Stepwise changes to an antibody Fv against a Flavobacteriales plasmid stabilisation system protein

The target was a plasmid stabilisation system protein from Flavobacteriales: MEVRWTEEAAKKLEDNLDFWIEKNKSNEYSLKIIQQVELVEKAISENPYFLANYIKSLNLYKRNFFNGKFSLLYEVIEEQGLIYIKLFRSNREKPID

The starting Fv, with heavy (HC) and light (LC) chains each numbered sequentially, was: VH: QVQLQESGPGLVKPSETLSLTCTVSGFSLFYYLIHWVRQAPGKGLEWLGVITIRGKAYYNTPFTSRLTISVDTSKNQFSLKLSSVTAADTAVYYCARQDSTNDVHWGQGTLVTVSS VL: EIVLTQSPDFQSVTPKEKVTITCRASQSVDNYLHWYQQKPDQSPKLLIKHASELVSGIPSRFSGSGSGTDFTLTINSLEAEDAATYYCQQTNLFPETFGQGTKLEIK

This is the structural model for those sequences.
């Protein structure tokens, strides 16, 4: 299935990357995050339901990645063969799983 | 597949501003960083700075007052401006793309000579 | 700023010999140390990333080792095409820095 990102979700990801570059004075961790995003995006495109939790109140699927440090929330539009990433978030904004 | 091309004047007069452009083409990843590195004739590599595709730049300490790195993401075009140049700024200037796999792709470099 | 000091500055070597180049950092760079090869009038070419990870397409005679402050690039059986200048680079902390280079020539 094809994966697309909303402008808001892409901005959240980019803000997180910039935060880590500034904090660490190095781009190395942000490159690791991007590598993990690319891996999880590929996995979602192949099977959007695998290792994902459905959130009924939002009608979105949530997939954790990078050892539980981050999540993608996405809508699956089966009739269009389309997956829409609606939110990228750091799980450190909430209590540990 | 990924190609980087530096362009700009080959000769710049002392005290003027050196301006270079790096155009990135070919297959692009979701996120990458552009580094600028220079090499004086017969000398080693000197890192000048790095910029994100959103325009956040970080500079090597000696250059913070004279160097500006910028981006036009609509054209995949990155620019370098170095003000108040002297003969010590004569070098081959490279742009290089660092991707998420930590591979680095270098442009061919462009020689800039600072001379009266 | 993290200073990288390579040794030796220059080495003239016979084909098929084992070559070792060292890079010492003034403070720990963990494994964020990379090795480049540069031939005359060419751009640098990445050989090894993260101290020991061979880049795709680079001959297996190249290897890297080390962590922290002491790093080594090894060419197990030197070939004529390996005549070049080699640089280490650290990316642990801005500003990113390069070693001064090691020039290898063929005897």
């Amino acid at each position: 299935m094809e994966v697309r990102w909303t402008e808001e979700a892409a901005k959240k990801l980019e803000d997180n990357l910039d935060f880590w570059i500034e904090k660490n004075k190095s781009n190395e961790y942000s490159l690791k995050i991007i590598q993990q995003v690319e891996l999880v995006e590929k996995a979602i495109s192949e099977n959007p339901y695998f290792l994902a939790n459905y959130i009924k109140s939002l009608n979105l699927y949530k997939r954790n990645f990078f050892n539980g440090k981050f999540s993608l929330l996405y809508e699956v539009i089966e009739e269009q063969g389309l997956i829409y990433i609606k939110l990228f978030r750091s799980n450190r904004e909430k209590p540990i799983d | 597949q990924v190609q980087l091309q530096e362009s700009g004047p080959g000769l710049v007069k002392p005290s003027e501003t050196l301006s270079l452009t790096c155009t990135v083409s070919g297959f692009s990843l979701f996120y990458y960083l552009i580094h600028w590195v220079r090499q004086a004739p017969g000398k080693g590599l000197e890192w000048l700075g790095v910029i994100t595709i959103r325009g956040k730049a970080y500079y090597n300490t000696p250059f913070t007052s004279r160097l500006t790195i910028s981006v036009d993401t609509s054209k995949n075009q990155f620019s370098l401006k170095l003000s108040s140049v002297t003969a010590a700024d004569t070098a081959v200037y490279y742009c290089a793309r660092q991707d998420s796999t930590n591979d680095v792709h270098w442009g061919q470099g462009t020689l800039v000579t600072v001379s009266s | 700023e993290i200073v990288l000091t390579q040794s030796p500055d220059f080495q003239s070597v016979t084909p098929k010999e084992k070559v070792t180049i060292t890079c010492r950092a003034s403070q720990s760079v963990d494994n964020y140390l990379h090795w480049y090869q540069q031939k005359p009038d060419q751009s640098p070419k990445l050989l090894i990333k993260h101290a020991s990870e061979l880049v795709s397409g680079i001959p297996s005679r190249f290897s890297g080792s080390g962590s922290g402050t002491d790093f080594t690039l090894t060419i197990n059986s030197l070939e004529a095409e390996d005549a070049a200048t080699y640089y280490c680079q650290q990316t642990n902390l801005f500003p990113e820095t390069f070693g001064q280079g090691t020039k290898l020539e063929i005897k």

All structures and binding outcomes were predicted by computation, and none was measured.

Step 1 made HC p.Tyr58Trp in CDR-H2, where tyrosine lay against target Ile21 and hydrogen-bonded to Glu22. In this variant the predicted interaction was strengthened, and it became the incumbent. Tryptophan kept those contacts and also packed against Glu22, suggesting that its larger ring covered this helix better.

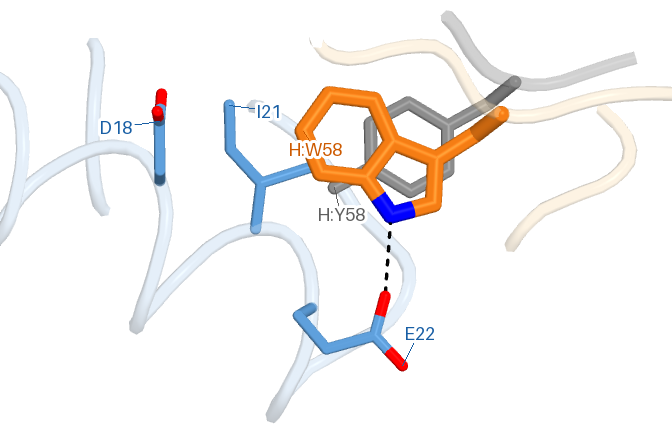
HC p.Tyr58Trp with target Asp18, Ile21 and Glu22, showing the old side chain in gray, the new in orange and target residues in blue. These views use one predicted model apiece and draw its polar contacts as dashes; the text follows the consensus of the predictions, so the two can differ.

Step 2 made LC p.Phe94Asn in CDR-L3, where phenylalanine contacted target Ile21, Lys25 and Ser26. The prediction was a large impairment, and the incumbent stayed. Asparagine retained packing and a backbone hydrogen bond with Lys25 but left Ile21 and Ser26. That loss probably contributed, alongside broken hydrogen bonds from HC Gln98 to target Asn27 and LC His50 to target Glu28.

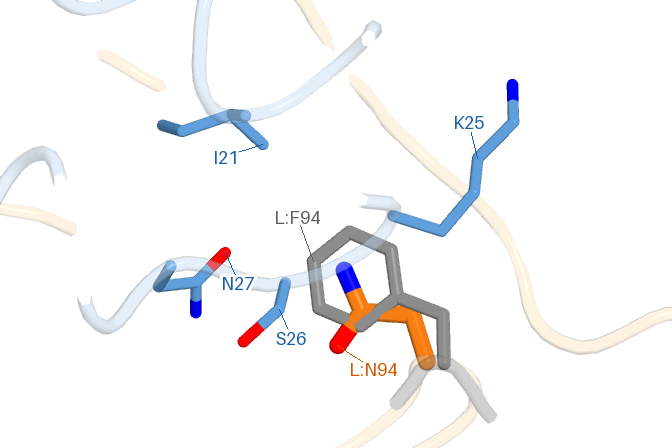
LC p.Phe94Asn with target Ile21, Lys25, Ser26 and Asn27.

Step 3 combined HC p.Phe30Asn/LC p.Phe94Leu. HC Phe30, in CDR-H1, rested on target Trp5 and Leu13, and LC Phe94 sat as before. With this pair, predicted binding would be severely compromised, and it was discarded. HC Asn30 only grazed target Glu38, LC Leu94 missed Ile21, and HC Arg54 lost its salt bridge to Asp18. Reduced packing may have mattered, but neither change was isolated.

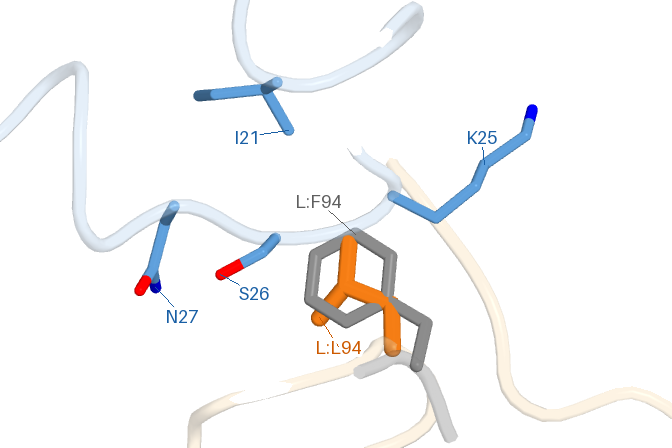
LC p.Phe94Leu with target Ile21, Lys25, Ser26 and Asn27.

Step 4 made LC p.Thr91Glu in CDR-L3, where threonine hydrogen-bonded to target Ser26 and Glu28. The target was expected to be held more weakly, and the incumbent stayed. The Glu28 bond disappeared, leaving neighbouring carboxylates that probably repelled each other.

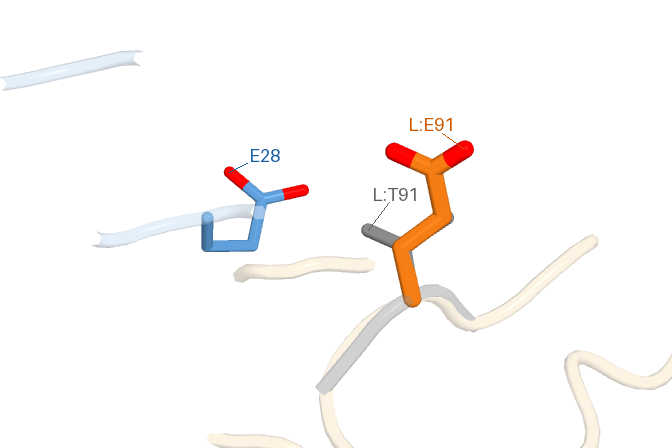
LC p.Thr91Glu with target Glu28.

Step 5 combined HC p.Gln98Val/p.Asn102Ser in CDR-H3. Glutamine touched target Leu31 and hydrogen-bonded to Asn27, while asparagine bonded to target Glu28. The modelled interaction was roughly preserved, and the pair was not retained. Valine still met Leu31, but serine made little contact and both bonds vanished, suggesting that they contributed little or were offset by new packing of HC Ser100 against target Gln35.

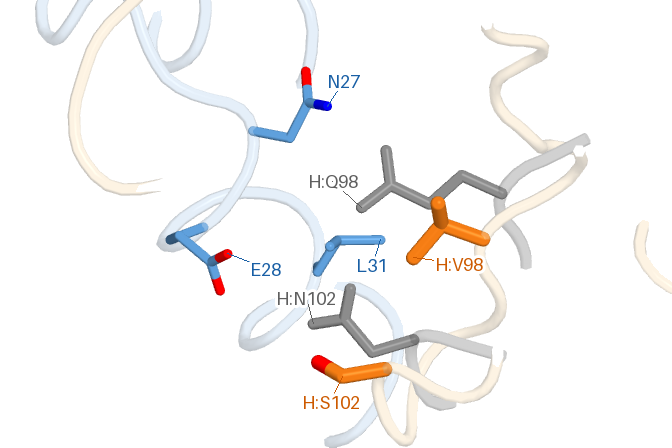
HC p.Gln98Val/p.Asn102Ser with target Asn27, Glu28 and Leu31.

Step 6 made HC p.Trp58Met, replacing the ring over target Ile21 and Glu22. A large impairment was predicted, and tryptophan stayed. Methionine reached only Ile21, and HC Arg54 lost its bridge to target Asp18. A flexible thioether apparently could not replace a broad ring with a hydrogen-bond donor.

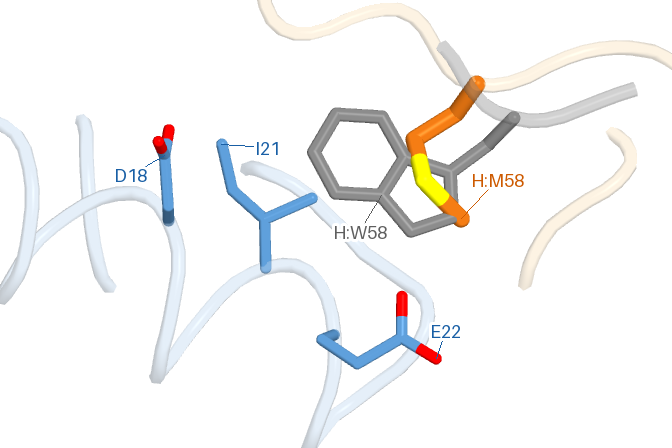
HC p.Trp58Met with target Asp18, Ile21 and Glu22.

Step 7 made HC p.Val50Trp in CDR-H2, where valine scarcely reached target Asn27. If it were adopted, computed binding would be badly compromised, so valine stayed. Tryptophan packed against target Ile21 and Asn27, but hydrogen bonds from HC Tyr31 to Asp18 and HC Trp58 to Glu22 were lost. The added bulk probably disturbed its neighbours.

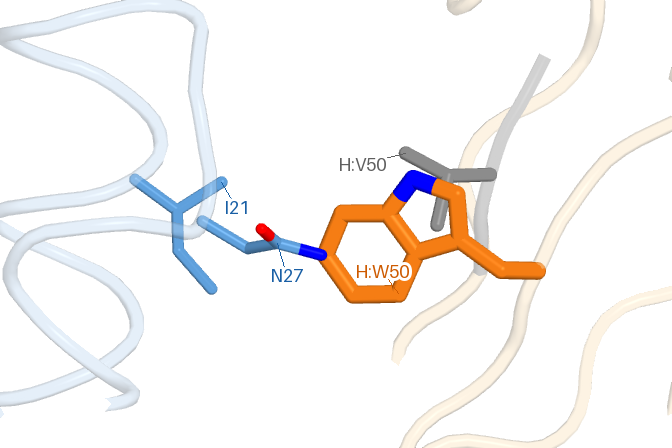
HC p.Val50Trp with target Ile21 and Asn27.

Step 8 made HC p.Ser100Gly in CDR-H3, where serine touched target Ile34 and hydrogen-bonded to Glu38. The target was predicted to be held about equally tightly, and serine stayed. Glycine merely brushed Ile34, Gln35 and Glu38, so the hydroxyl's bond seemed to offer little net benefit.

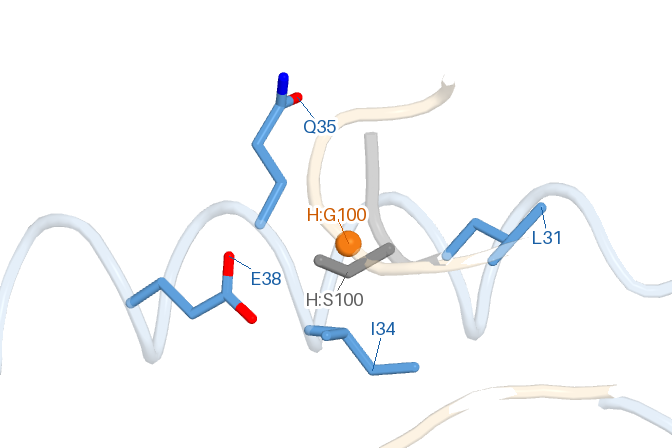
HC p.Ser100Gly with target Leu31, Ile34, Gln35 and Glu38.

Step 9 made HC p.Phe30Lys, removing the ring beside target Trp5 and Leu13. The modelled interaction was strengthened, giving a new incumbent. Lysine lay against target Glu38 instead, while HC Lys56 gained contact with Asp18 and HC Arg54 lost its bridges to Asp15 and Asp18. Positive charge near Glu38 may have helped, although no salt bridge appeared there.

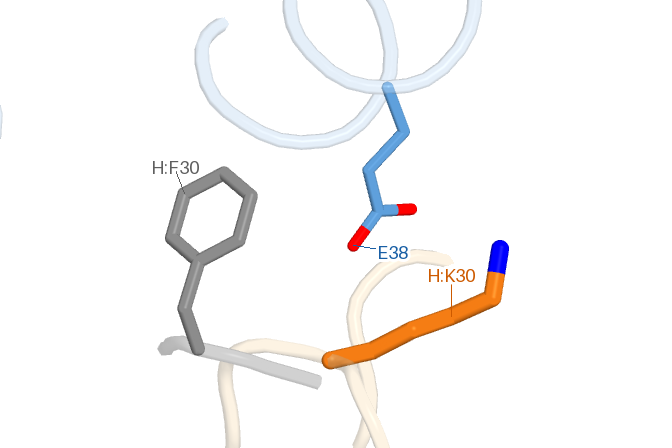
HC p.Phe30Lys with target Glu38, the old binder overlaid on the new pose.

Step 10 combined HC p.Tyr31Trp/p.Arg54Ser. The CDR-H1 tyrosine covered target Leu17, Leu31 and Ile34, and the CDR-H2 arginine formed a salt bridge with target Glu14. The prediction was an improvement, and both changes were carried forward. Tryptophan covered the same hydrophobic patch, HC Ser54 and Thr52 hydrogen-bonded to target Asp18, and HC Trp58 packed against it. The larger ring, the new bonds or both may have outweighed the lost bridge and HC Lys30's departure from target Glu38.

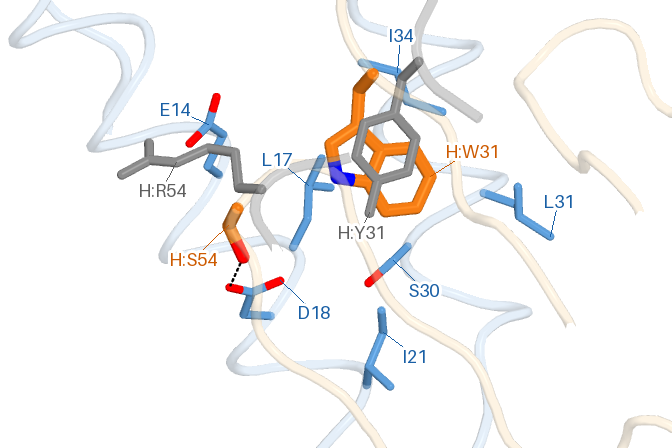
HC p.Tyr31Trp/p.Arg54Ser with target residues including Glu14, Leu17, Asp18, Leu31 and Ile34.

Step 11 repeated LC p.Phe94Asn, with phenylalanine now touching target Asn27 as well as Ile21, Lys25 and Ser26. With this change, predicted binding would be essentially untouched, and the incumbent stayed. Asparagine kept the Lys25 contacts and hydrogen-bonded to Asn27, while LC Leu93 met Lys25. These gains, absent in step 2, may have compensated for the ring.

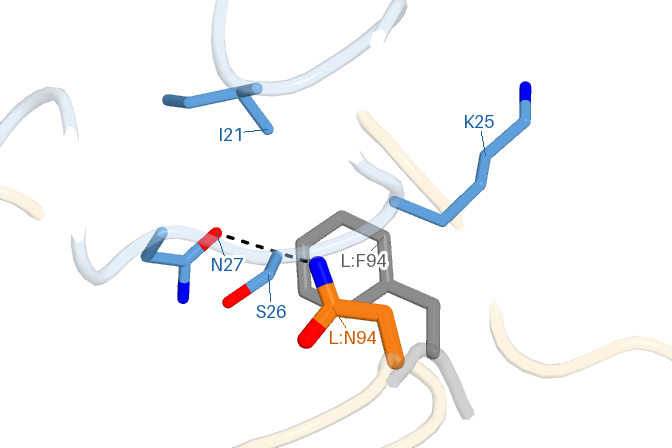
LC p.Phe94Asn with target Ile21, Lys25, Ser26 and Asn27.

Step 12 made HC p.Gln98Val alone, when glutamine contacted only target Leu31. The expected hold on the target was about the same, and glutamine stayed. Valine maintained that contact, which apparently needed no amide.

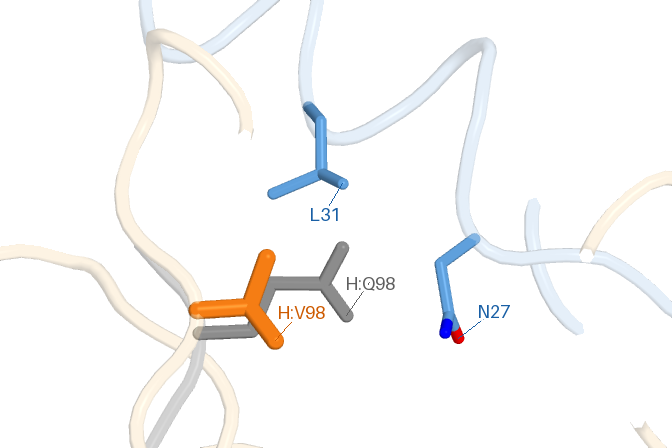
HC p.Gln98Val with target Asn27 and Leu31.

Step 13 made HC p.Leu29Gly in CDR-H1, where leucine only skimmed target Glu38. The computed interaction was strengthened, and the variant became the incumbent. Glycine was equally peripheral, so its own contacts did not explain the result. New hydrogen bonds from HC Trp31 to target Glu14 and HC Gln98 to target Asn27 suggested that a more flexible loop let the interface resettle.

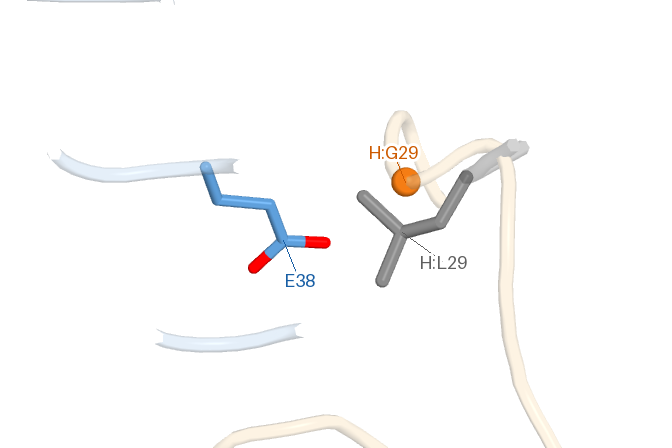
HC p.Leu29Gly with target Glu38.

Step 14 combined HC p.Trp31Ile/LC p.Phe94Ser. Tryptophan now spanned target Trp5, Leu13, Glu14, Leu17 and Ile34, and phenylalanine covered target Ile21 and Lys25 through Asn27. Impairment was predicted, and the pair was discarded. Isoleucine kept only Leu13 and Ile34, and serine only Lys25. Lost aromatic surface was a plausible cause, though neither change could be singled out.

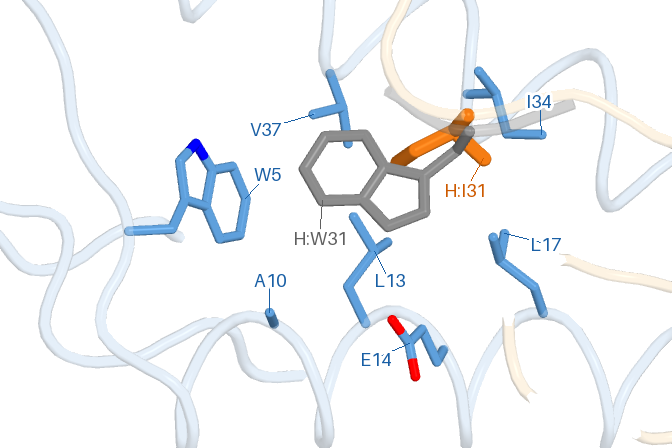
HC p.Trp31Ile with target residues including Trp5, Leu13, Glu14, Leu17 and Ile34.

Step 15 combined HC p.Lys56Tyr/p.Thr101Tyr. The CDR-H2 lysine rested on target Asp18, and the CDR-H3 threonine hardly reached target Gln35. If both were adopted, modelled binding would be little altered, so the incumbent stayed. HC Tyr101 packed against Gln35, and HC Tyr56 covered target Asp18, Ile21 and Glu22, hydrogen-bonding to the last. HC Trp58 lost its corresponding contacts, so one ring seemingly just displaced another.

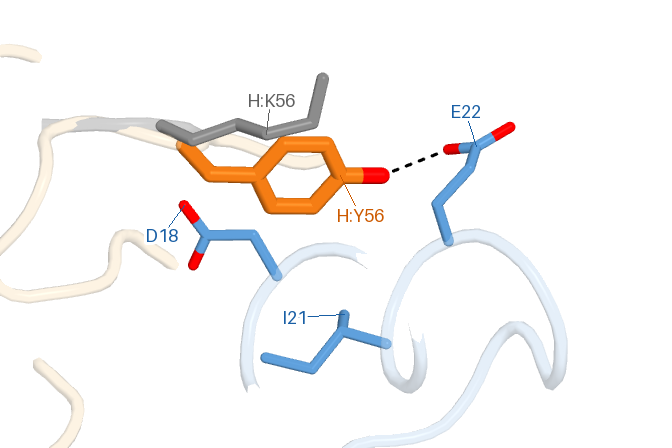
HC p.Lys56Tyr with target Asp18, Ile21 and Glu22.

Step 16 repeated HC p.Ser100Gly, with serine touching target Ile34 and Gln35 and bonding to Glu38. The target was expected to be held about as tightly, and serine stayed. Glycine made only glancing contacts, the hydrogen bonds gained in step 13 disappeared, and HC Lys30 met target Trp5. Serine again seemed dispensable, and those bonds alone probably did not explain the earlier gain.

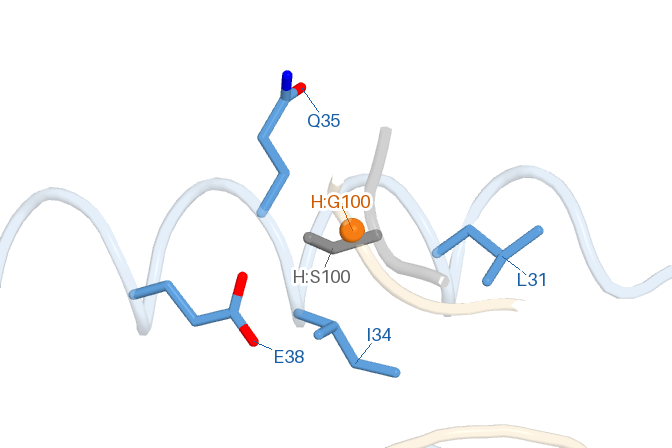
HC p.Ser100Gly with target Leu31, Ile34, Gln35 and Glu38.

The best design was the step 13 variant, carrying HC p.Leu29Gly/p.Phe30Lys/p.Tyr31Trp/p.Arg54Ser/p.Tyr58Trp and an unchanged LC. Its interface was confidently modelled, and its predicted binding was far better than at the start.

Its sequence was: VH: QVQLQESGPGLVKPSETLSLTCTVSGFSGKWYLIHWVRQAPGKGLEWLGVITISGKAWYNTPFTSRLTISVDTSKNQFSLKLSSVTAADTAVYYCARQDSTNDVHWGQGTLVTVSS VL: EIVLTQSPDFQSVTPKEKVTITCRASQSVDNYLHWYQQKPDQSPKLLIKHASELVSGIPSRFSGSGSGTDFTLTINSLEAEDAATYYCQQTNLFPETFGQGTKLEIK

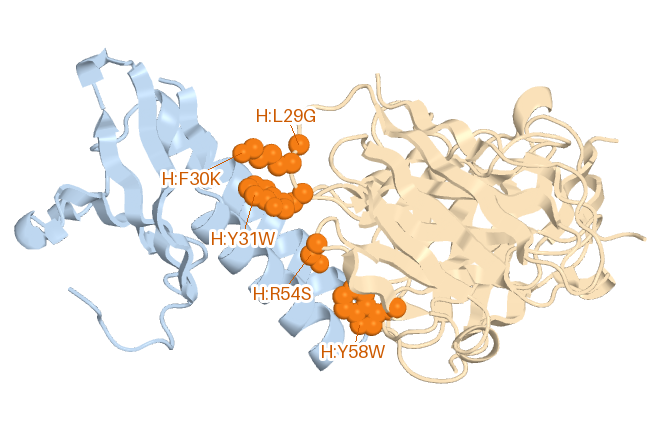
The whole final complex, with the target pale blue, the binder pale orange and side chains differing from the start as orange spheres.

Overall, the predictions favored large aromatics able to donate hydrogen bonds against the target's helices: HC Trp58 at target Ile21 and Glu22, and HC Trp31 over the hydrophobic patch around Leu13, Leu17 and Ile34. Support for HC Trp31 came only from paired changes, as did that for a small hydroxyl residue at HC 54, facing target Asp18. Glycine at HC 29 and lysine at HC 30 were favored despite little direct contact in the final model. At LC 94, phenylalanine was the dependable partner for the target's Lys25 and Ser26 loop, with asparagine matching it only in a later background. HC 98 and 100 tolerated smaller residues. The predictions argued against an acid at LC 91 beside target Glu28, a bulky ring at HC 50 and loss of the ring at HC 58, and showed no evident benefit from a second aromatic competing for the same patch.